# Shaping a minibinder against lactoylglutathione lyase

The target is lactoylglutathione lyase from Roseivirga.

Target sequence: MGNLMSKPIKKKPKQPILNWFEIPVLDLQRAVAFFNHVYDVQLEIIGTTEYAMAMLPTDTGVGGALVMGQGCIPSETGVLIYLNAVDDMEVMLERIEQAGGRVIMRKTIISDDSGYFSLFIDSEGNKLALHSNI

Starting binder: GISLKQYIKALKFKMMYFAKTPKNKKLMRETAKLLDELVKNGTLSKETVREVLKIILEGAPNDEKLEKAFKRAIKILKAQ

In silico complex, binder last:
């Protein structure tokens, strides 16, 4: 007797693909000042003028850092990271411009369920995004 | 804040990124094993990991300075 149904192969729950990220910067003090202003935080620099990093706060999941040193080249055409808009997005976009960044696309709806995003260039020349649910 | 888990992750990735010579790769693996043992034993503070991370970054990217940094890190971790 042939079985018209095949059993689906059960898989273990998939692990998240992303474990860690690094945002390359040319001047870590300038980049830290930028992020401190936009996010109202106090990032700590660890390292020397030859190589240094500033870890970004996270309460869950994937962490990352701003990294300065050989091979750390900012780009508008690199990996696009969607950062959490921890405050009102339009207020954060104003802080971005005040801190030497440039807003490319202001707050834009994705959908009712997916929220909003915006695009900017940071103090170092990286293209980055903000995302919020409201 | 930065959690112990985040400090350990950063330290391990930077150690692996910078350890280029066979000697430094061996020291990196020894350091990683010590970190894993201390985590299992519950005797590793994030202040200690942050200090070791600082030591490693101060030695990188120079291979000789990194070798000394690893040896100092191992001494600190063994004293835990």

All structures and binding outcomes here are computational estimates, and none has been measured.

## Helices 1 and 3

In the binder's first helix, Gln6 rests against the target's Thr58. What does Gln6 to Glu do?

Prediction: The effect is neutral, and the starting design remains the current lead. Glu6 still meets Thr58, and the binder's Tyr7 gains a hydrogen bond to the target's Glu44. The similar shapes of Gln and Glu may matter more here than their charges.

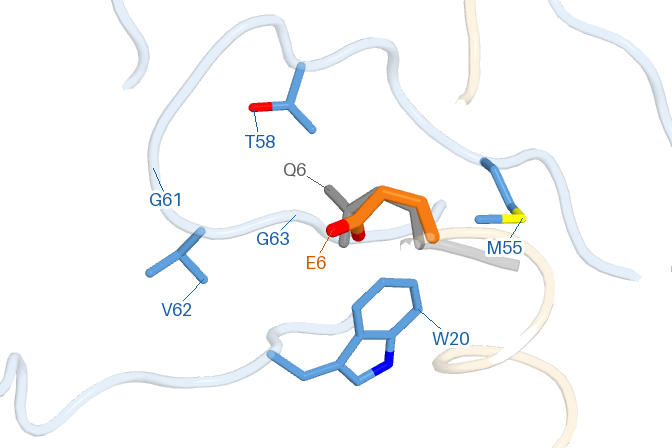
Gln6 to Glu near the target's Trp20, Met55 and Thr58, with the old side chain gray, the new one orange and target residues blue. In every panel, a dashed line is a polar contact in that particular model; the text counts only contacts that most of the models share.

The binder's Phe13 lies on the target's Trp20, Tyr17 has no stable partner, and Lys54, in helix 3, leans on the target's Ile46. How does a candidate with Phe13 to Glu, Tyr17 to Arg and Lys54 to Gln fare?

Prediction: The effect is positive, making this the current lead. Glu13 stays on Trp20, Arg17 grazes the target's Tyr51 and Gln70, and Gln54 hydrogen-bonds to the backbone of its Gly47. The bond from Tyr7 to Glu44 appears again. Any of the three substitutions could account for the gain.

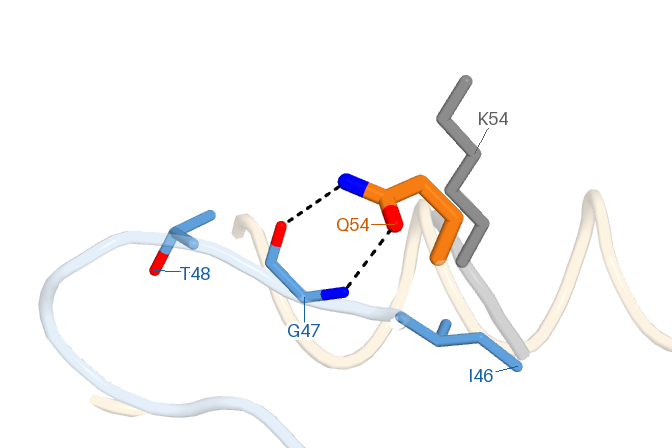
Lys54 to Gln beside the target's Ile46, Gly47 and Thr48.

Also in helix 3, Arg50 forms a salt bridge with the target's Glu44. What follows from Arg50 to Asn?

Prediction: This has a negative effect, and Arg50 stays. Asn50 manages a hydrogen bond to Glu44, but a short, neutral amide is probably a poor replacement for a long side chain of opposite charge.

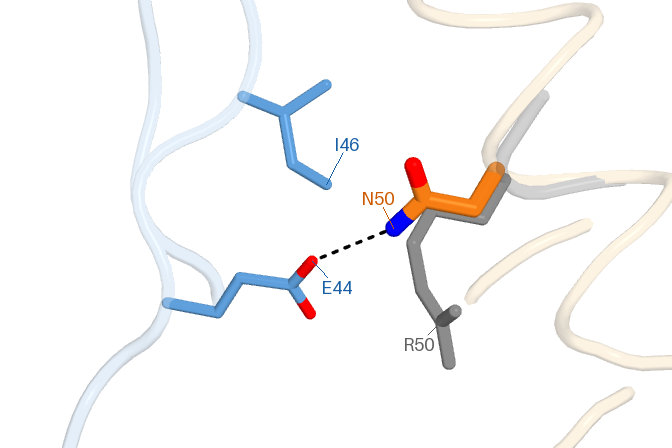
Arg50 to Asn with the target's Glu44 and Ile46.

One turn along, the binder's Leu53 sits against the target's Ile46 and Met53. Would Leu53 to Phe suit this nonpolar patch?

Prediction: The effect is negative, so Leu53 is kept. Phe53 touches the same two residues. Elsewhere, the binder's Arg17 gains a salt bridge to the target's Glu22, while Lys9 stops packing on Trp20. The ring may add bulk that shifts the binder without finding new partners.

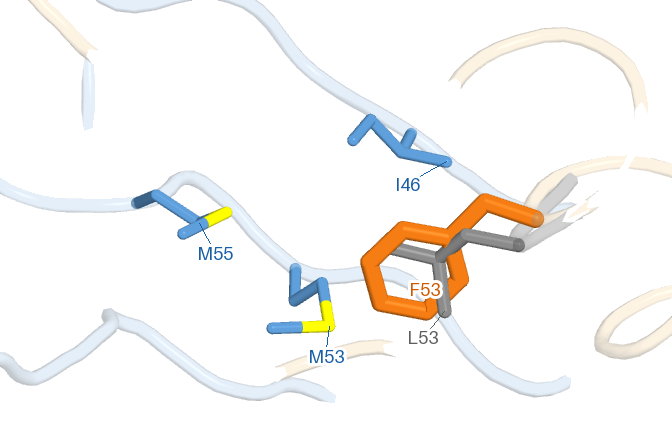
Leu53 to Phe among the target's Ile46, Met53 and Met55.

## The nonpolar contacts and their polar neighbors

Ile2, in the binder's opening loop, touches the target's Met55. Phe18, in helix 1, meets the target's Tyr51, and Leu53 covers Ile46 and Met53. What happens with Ile2 to Trp, Phe18 to Leu and Leu53 to Val together?

Prediction: A strongly negative effect rules this candidate out. The binder cannot be placed reliably on the target, so there are no new contacts to interpret. Enlarging one nonpolar side chain while shrinking two may spoil the fit, but the blame cannot be divided.

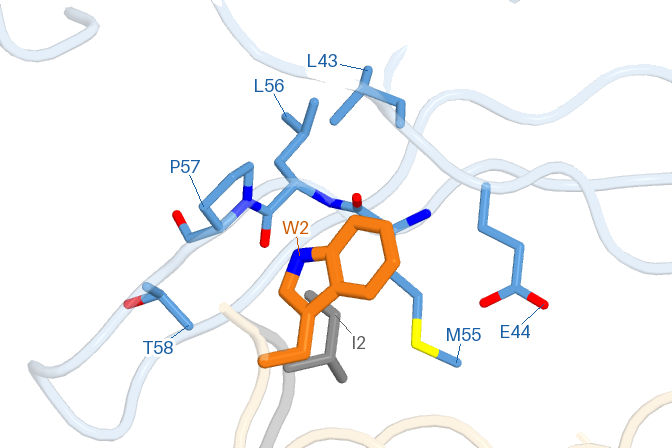
Ile2 to Trp near the target's Met55, Leu56, Pro57 and Thr58.

In helix 1, Lys9 hydrogen-bonds to the target's Asn19 and shares Trp20 with Glu13. Leu38, in helix 2, has no lasting target contact. What comes of Lys9 to Pro, Glu13 to Phe and Leu38 to Gln?

Prediction: The effect is large and negative, and none is kept. Pro9 and Phe13 touch Trp20, but position 9 loses its bonds to Asn19. The binder's Lys14 and Leu57 leave Tyr51, while its Pro61 arrives there and Arg17 pairs with Glu22. Proline can distort a helix, though either other substitution could also be responsible.

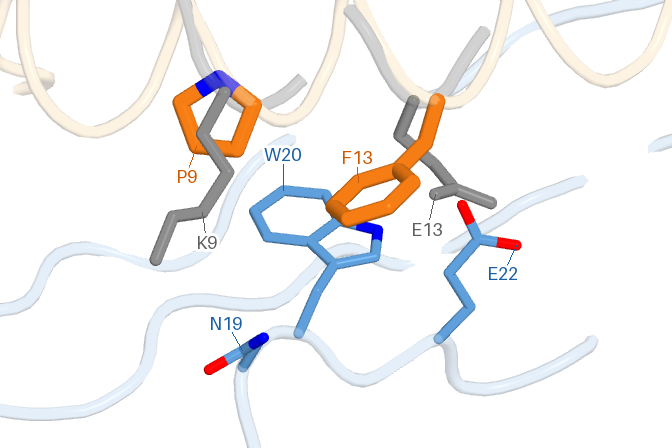
Lys9 to Pro and Glu13 to Phe beside the target's Asn19, Trp20 and Glu22.

The binder's Arg50 lies against the target's Glu44 as well as pairing with its charge. What about Arg50 to Leu?

Prediction: Here the effect is strongly negative, with no dependable bound arrangement, and Arg50 stays. Leu offers neither a charge nor a hydrogen bond. The order of Arg, then Asn, then Leu suggests that Glu44 needs a polar partner, preferably a positively charged one.

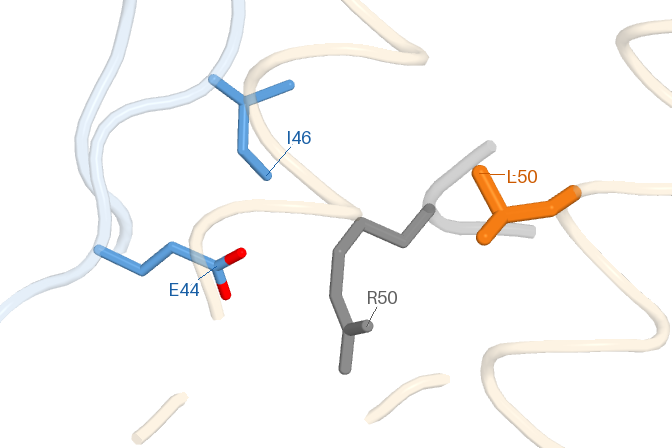
Arg50 to Leu, overlaid on the earlier design's pose, with the target's Glu44 and Ile46.

## Helix 1 and the far end of helix 3

The binder's Glu13 rests on the target's Trp20. How does Glu13 to Leu compare?

Prediction: The effect is positive, and Leu13 enters the current lead. Its partner is still Trp20. A nonpolar side chain of moderate size plausibly suits the indole ring better than a carboxylate does, and it also removes a negative charge near the target's Glu22.

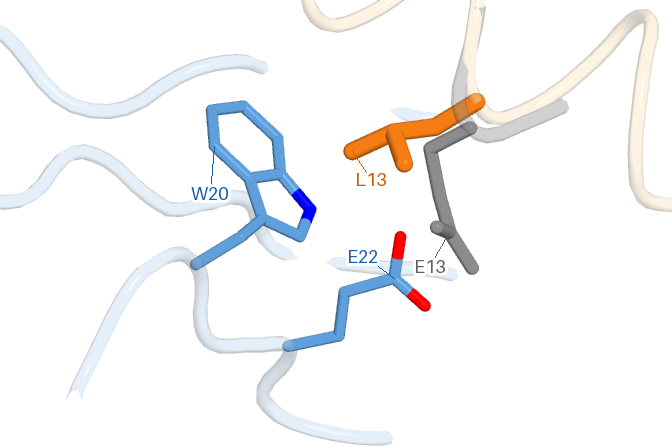
Glu13 to Leu next to the target's Trp20 and Glu22.

Leu13 now covers Trp20. In helix 3, Leu57 spans the target's Ile46, Gly47, Tyr51 and Met53, and Glu58 touches its Thr48. What do Leu13 to Met, Leu57 to Phe and Glu58 to Asp do together?

Prediction: Their combined effect is negative, leaving the current lead unchanged. Met13 keeps Trp20, Phe57 adds the target's Ala52, and the shorter Asp58 only brushes Thr48. Arg17 pairs with Glu22, but Lys14 loses Tyr51 and Lys9 loses its bond to the Asn19 backbone. The larger ring may displace its neighbors, although this candidate does not isolate it.

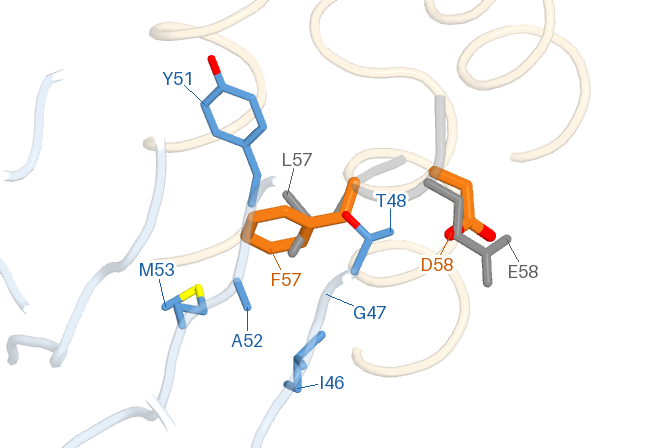
Leu57 to Phe and Glu58 to Asp along the target's Ile46, Thr48, Tyr51 and Met53.

Met16, in the binder's first helix, has no consistent contact with the target. Does Met16 to Glu matter?

Prediction: It has a positive effect and joins the current lead. Glu16 has no target partner either, and the only new contact is between the binder's Ile2 and the target's Pro57. The contacts offer no clear explanation, though a charged residue may suit this position if it faces solvent.

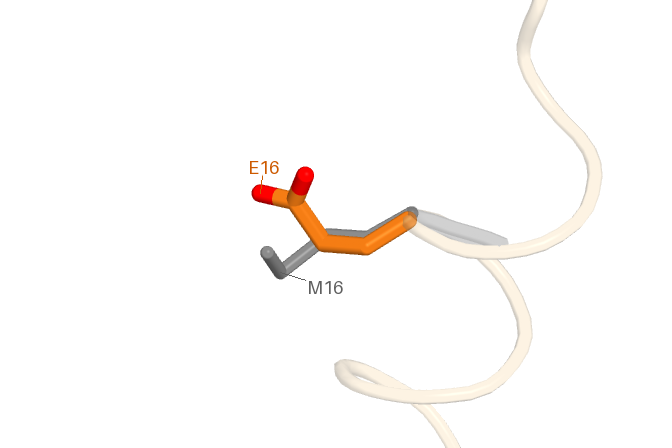
Met16 to Glu, with no target residue close enough to be drawn.

## Around the target's Tyr51

The binder's Leu57 still reaches across Ile46, Gly47, Tyr51 and Met53. How does Leu57 to Met fare?

Prediction: The effect is negative, and Leu57 stays. Met57 picks up Ala52 but lets go of Ile46. The binder's Lys14 and Phe18 both lose Tyr51, while Pro61 meets it and Arg17 pairs with Glu22. Leucine's compact, branched shape may fit here without disturbing those neighbors, a reading consistent with the Phe57 candidate.

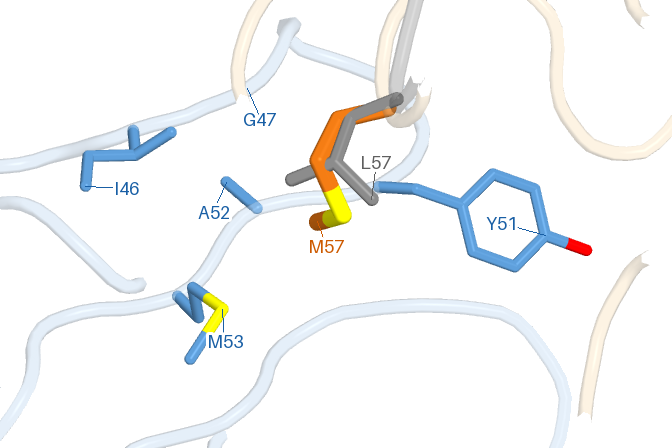
Leu57 to Met among the target's Ile46, Gly47, Tyr51, Ala52 and Met53.

The binder's Phe18 sets its ring against Tyr51. What is the result of Phe18 to Gln?

Prediction: A negative effect keeps Phe18 in place. Gln18 finds no stable partner, and Lys14 loses both Tyr51 and its salt bridge to Glu22, which Arg17 takes over. The aromatic ring probably helps hold this cluster together.

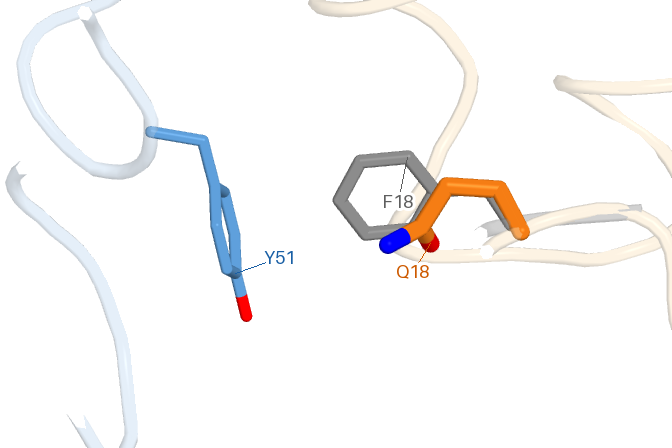
Phe18 to Gln beside the target's Tyr51.

## Around the target's Trp20 and Met55

In the current lead, Leu13 lies on Trp20. What does Leu13 to Lys bring?

Prediction: The effect is negative, so Leu13 remains. Lys13 touches Trp20 and hydrogen-bonds to Asn19, but Lys9 gives up one of its own bonds to that residue. One bond is thus traded for another, while Trp20 likely gets poorer nonpolar cover.

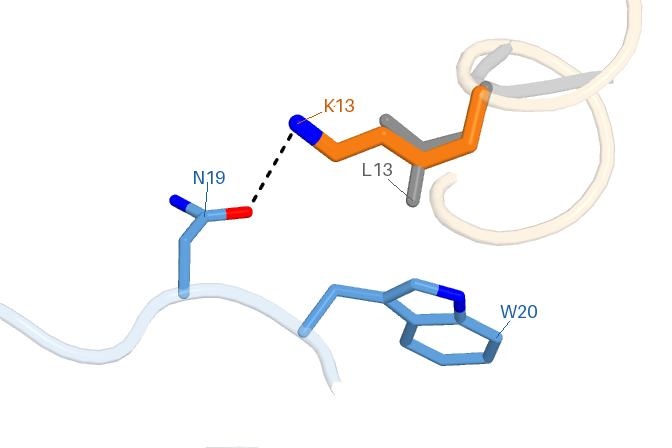
Leu13 to Lys with the target's Asn19 and Trp20.

Suppose the side chain on Trp20 is aromatic, as it is in the starting design. How does Leu13 to Phe turn out?

Prediction: The effect is strongly negative, and the candidate is set aside. Phe13 still touches Trp20, and the binder's Leu53 gains contact with the target's Met53, so the contacts do not explain the drop. The rigid ring may be too bulky. If so, removing it could have helped the earlier candidate with Phe13 to Glu.

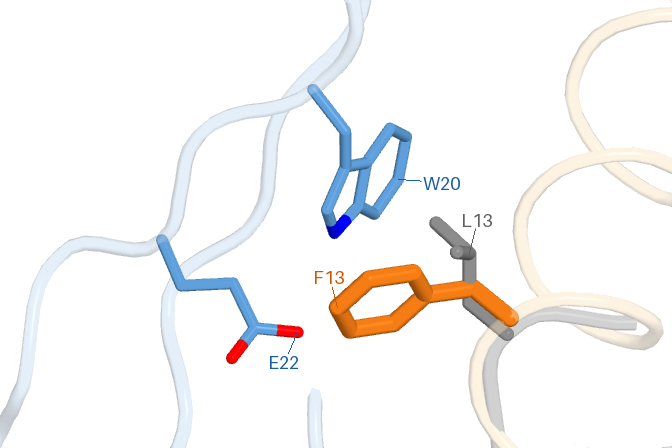
Leu13 to Phe next to the target's Trp20 and Glu22.

A turn earlier in helix 1, Ala10 nestles against the target's Trp20 and Met55. What about Ala10 to Val?

Prediction: This substitution has a negative effect and is dropped. Val10 also reaches the target's Met53, and the binder's Gly1 makes a backbone hydrogen bond with Thr58. However, Ile2 leaves Pro57, and Gln6 loses a hydrogen bond to the backbone of the target's Leu56. The extra bulk may nudge the helix out of place.

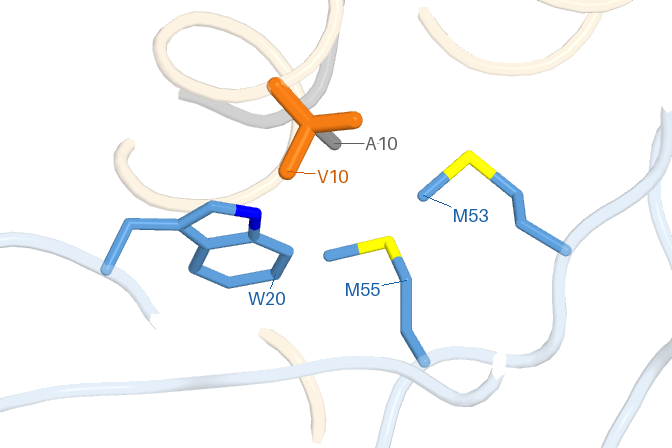
Ala10 to Val among the target's Trp20, Met53 and Met55.

The binder's Ile2 touches Met55 and Pro57, Arg17 lies on Tyr51, and Gln54 bonds to the Gly47 backbone. What follows from Ile2 to Val, Arg17 to Gln and Gln54 to Lys?

Prediction: Together their effect is negative, and the current lead stands. Val2 keeps only Met55, Gln17 grazes Tyr51, and Lys54 skims Ile46 and Gly47 without the hydrogen bond. All three contacts thin out, so no single substitution can be blamed.

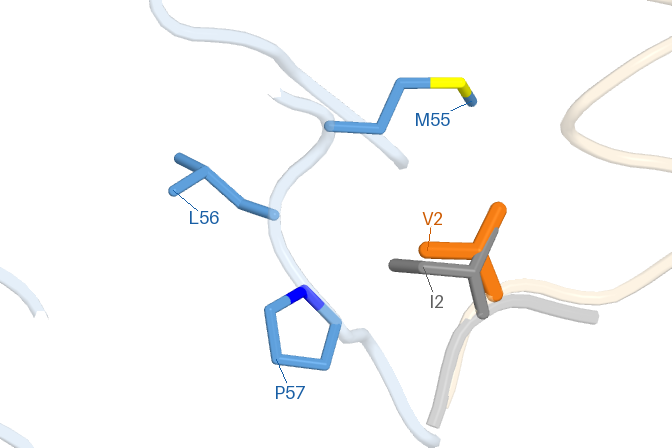
Ile2 to Val beside the target's Met55, Leu56 and Pro57.

## The interface as a whole

The best design carries Phe13 to Leu, Met16 to Glu, Tyr17 to Arg and Lys54 to Gln. It is predicted to bind far better than the starting design, with a confidently modelled interface.

Final binder: GISLKQYIKALKLKMERFAKTPKNKKLMRETAKLLDELVKNGTLSKETVREVLQIILEGAPNDEKLEKAFKRAIKILKAQ

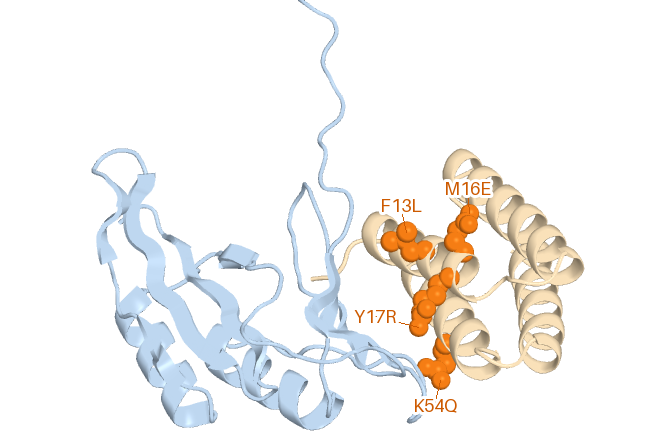
The final complex, with the target pale blue, the binder pale orange and side chains that differ from the start as orange spheres.

The predictions favor closely fitting nonpolar side chains on helices 1 and 3: the binder's Ala10 and Leu13 on the target's Trp20, Phe18 on Tyr51, Leu53 on Ile46, and Leu57 across Ile46, Gly47, Tyr51 and Met53. Among polar contacts, the best evidence is for the binder's Arg50 opposite the target's Glu44. The final model also pairs Lys9 with Asn19, Lys14 with Glu22 and Tyr51, and Gln54 with the Gly47 backbone, though none of these binder residues is tested alone. Away from the target, Glu is preferred to Met at position 16.

The predictions argue against added bulk at binder positions 10, 13 and 53, charge at 13, Gln at 18, Met at 57 and loss of the charge at 50. They also caution against prizing a new contact for its own sake: the salt bridge from the binder's Arg17 to the target's Glu22 appears only in candidates predicted to fare worse, usually as Lys14 loses its hold on Tyr51.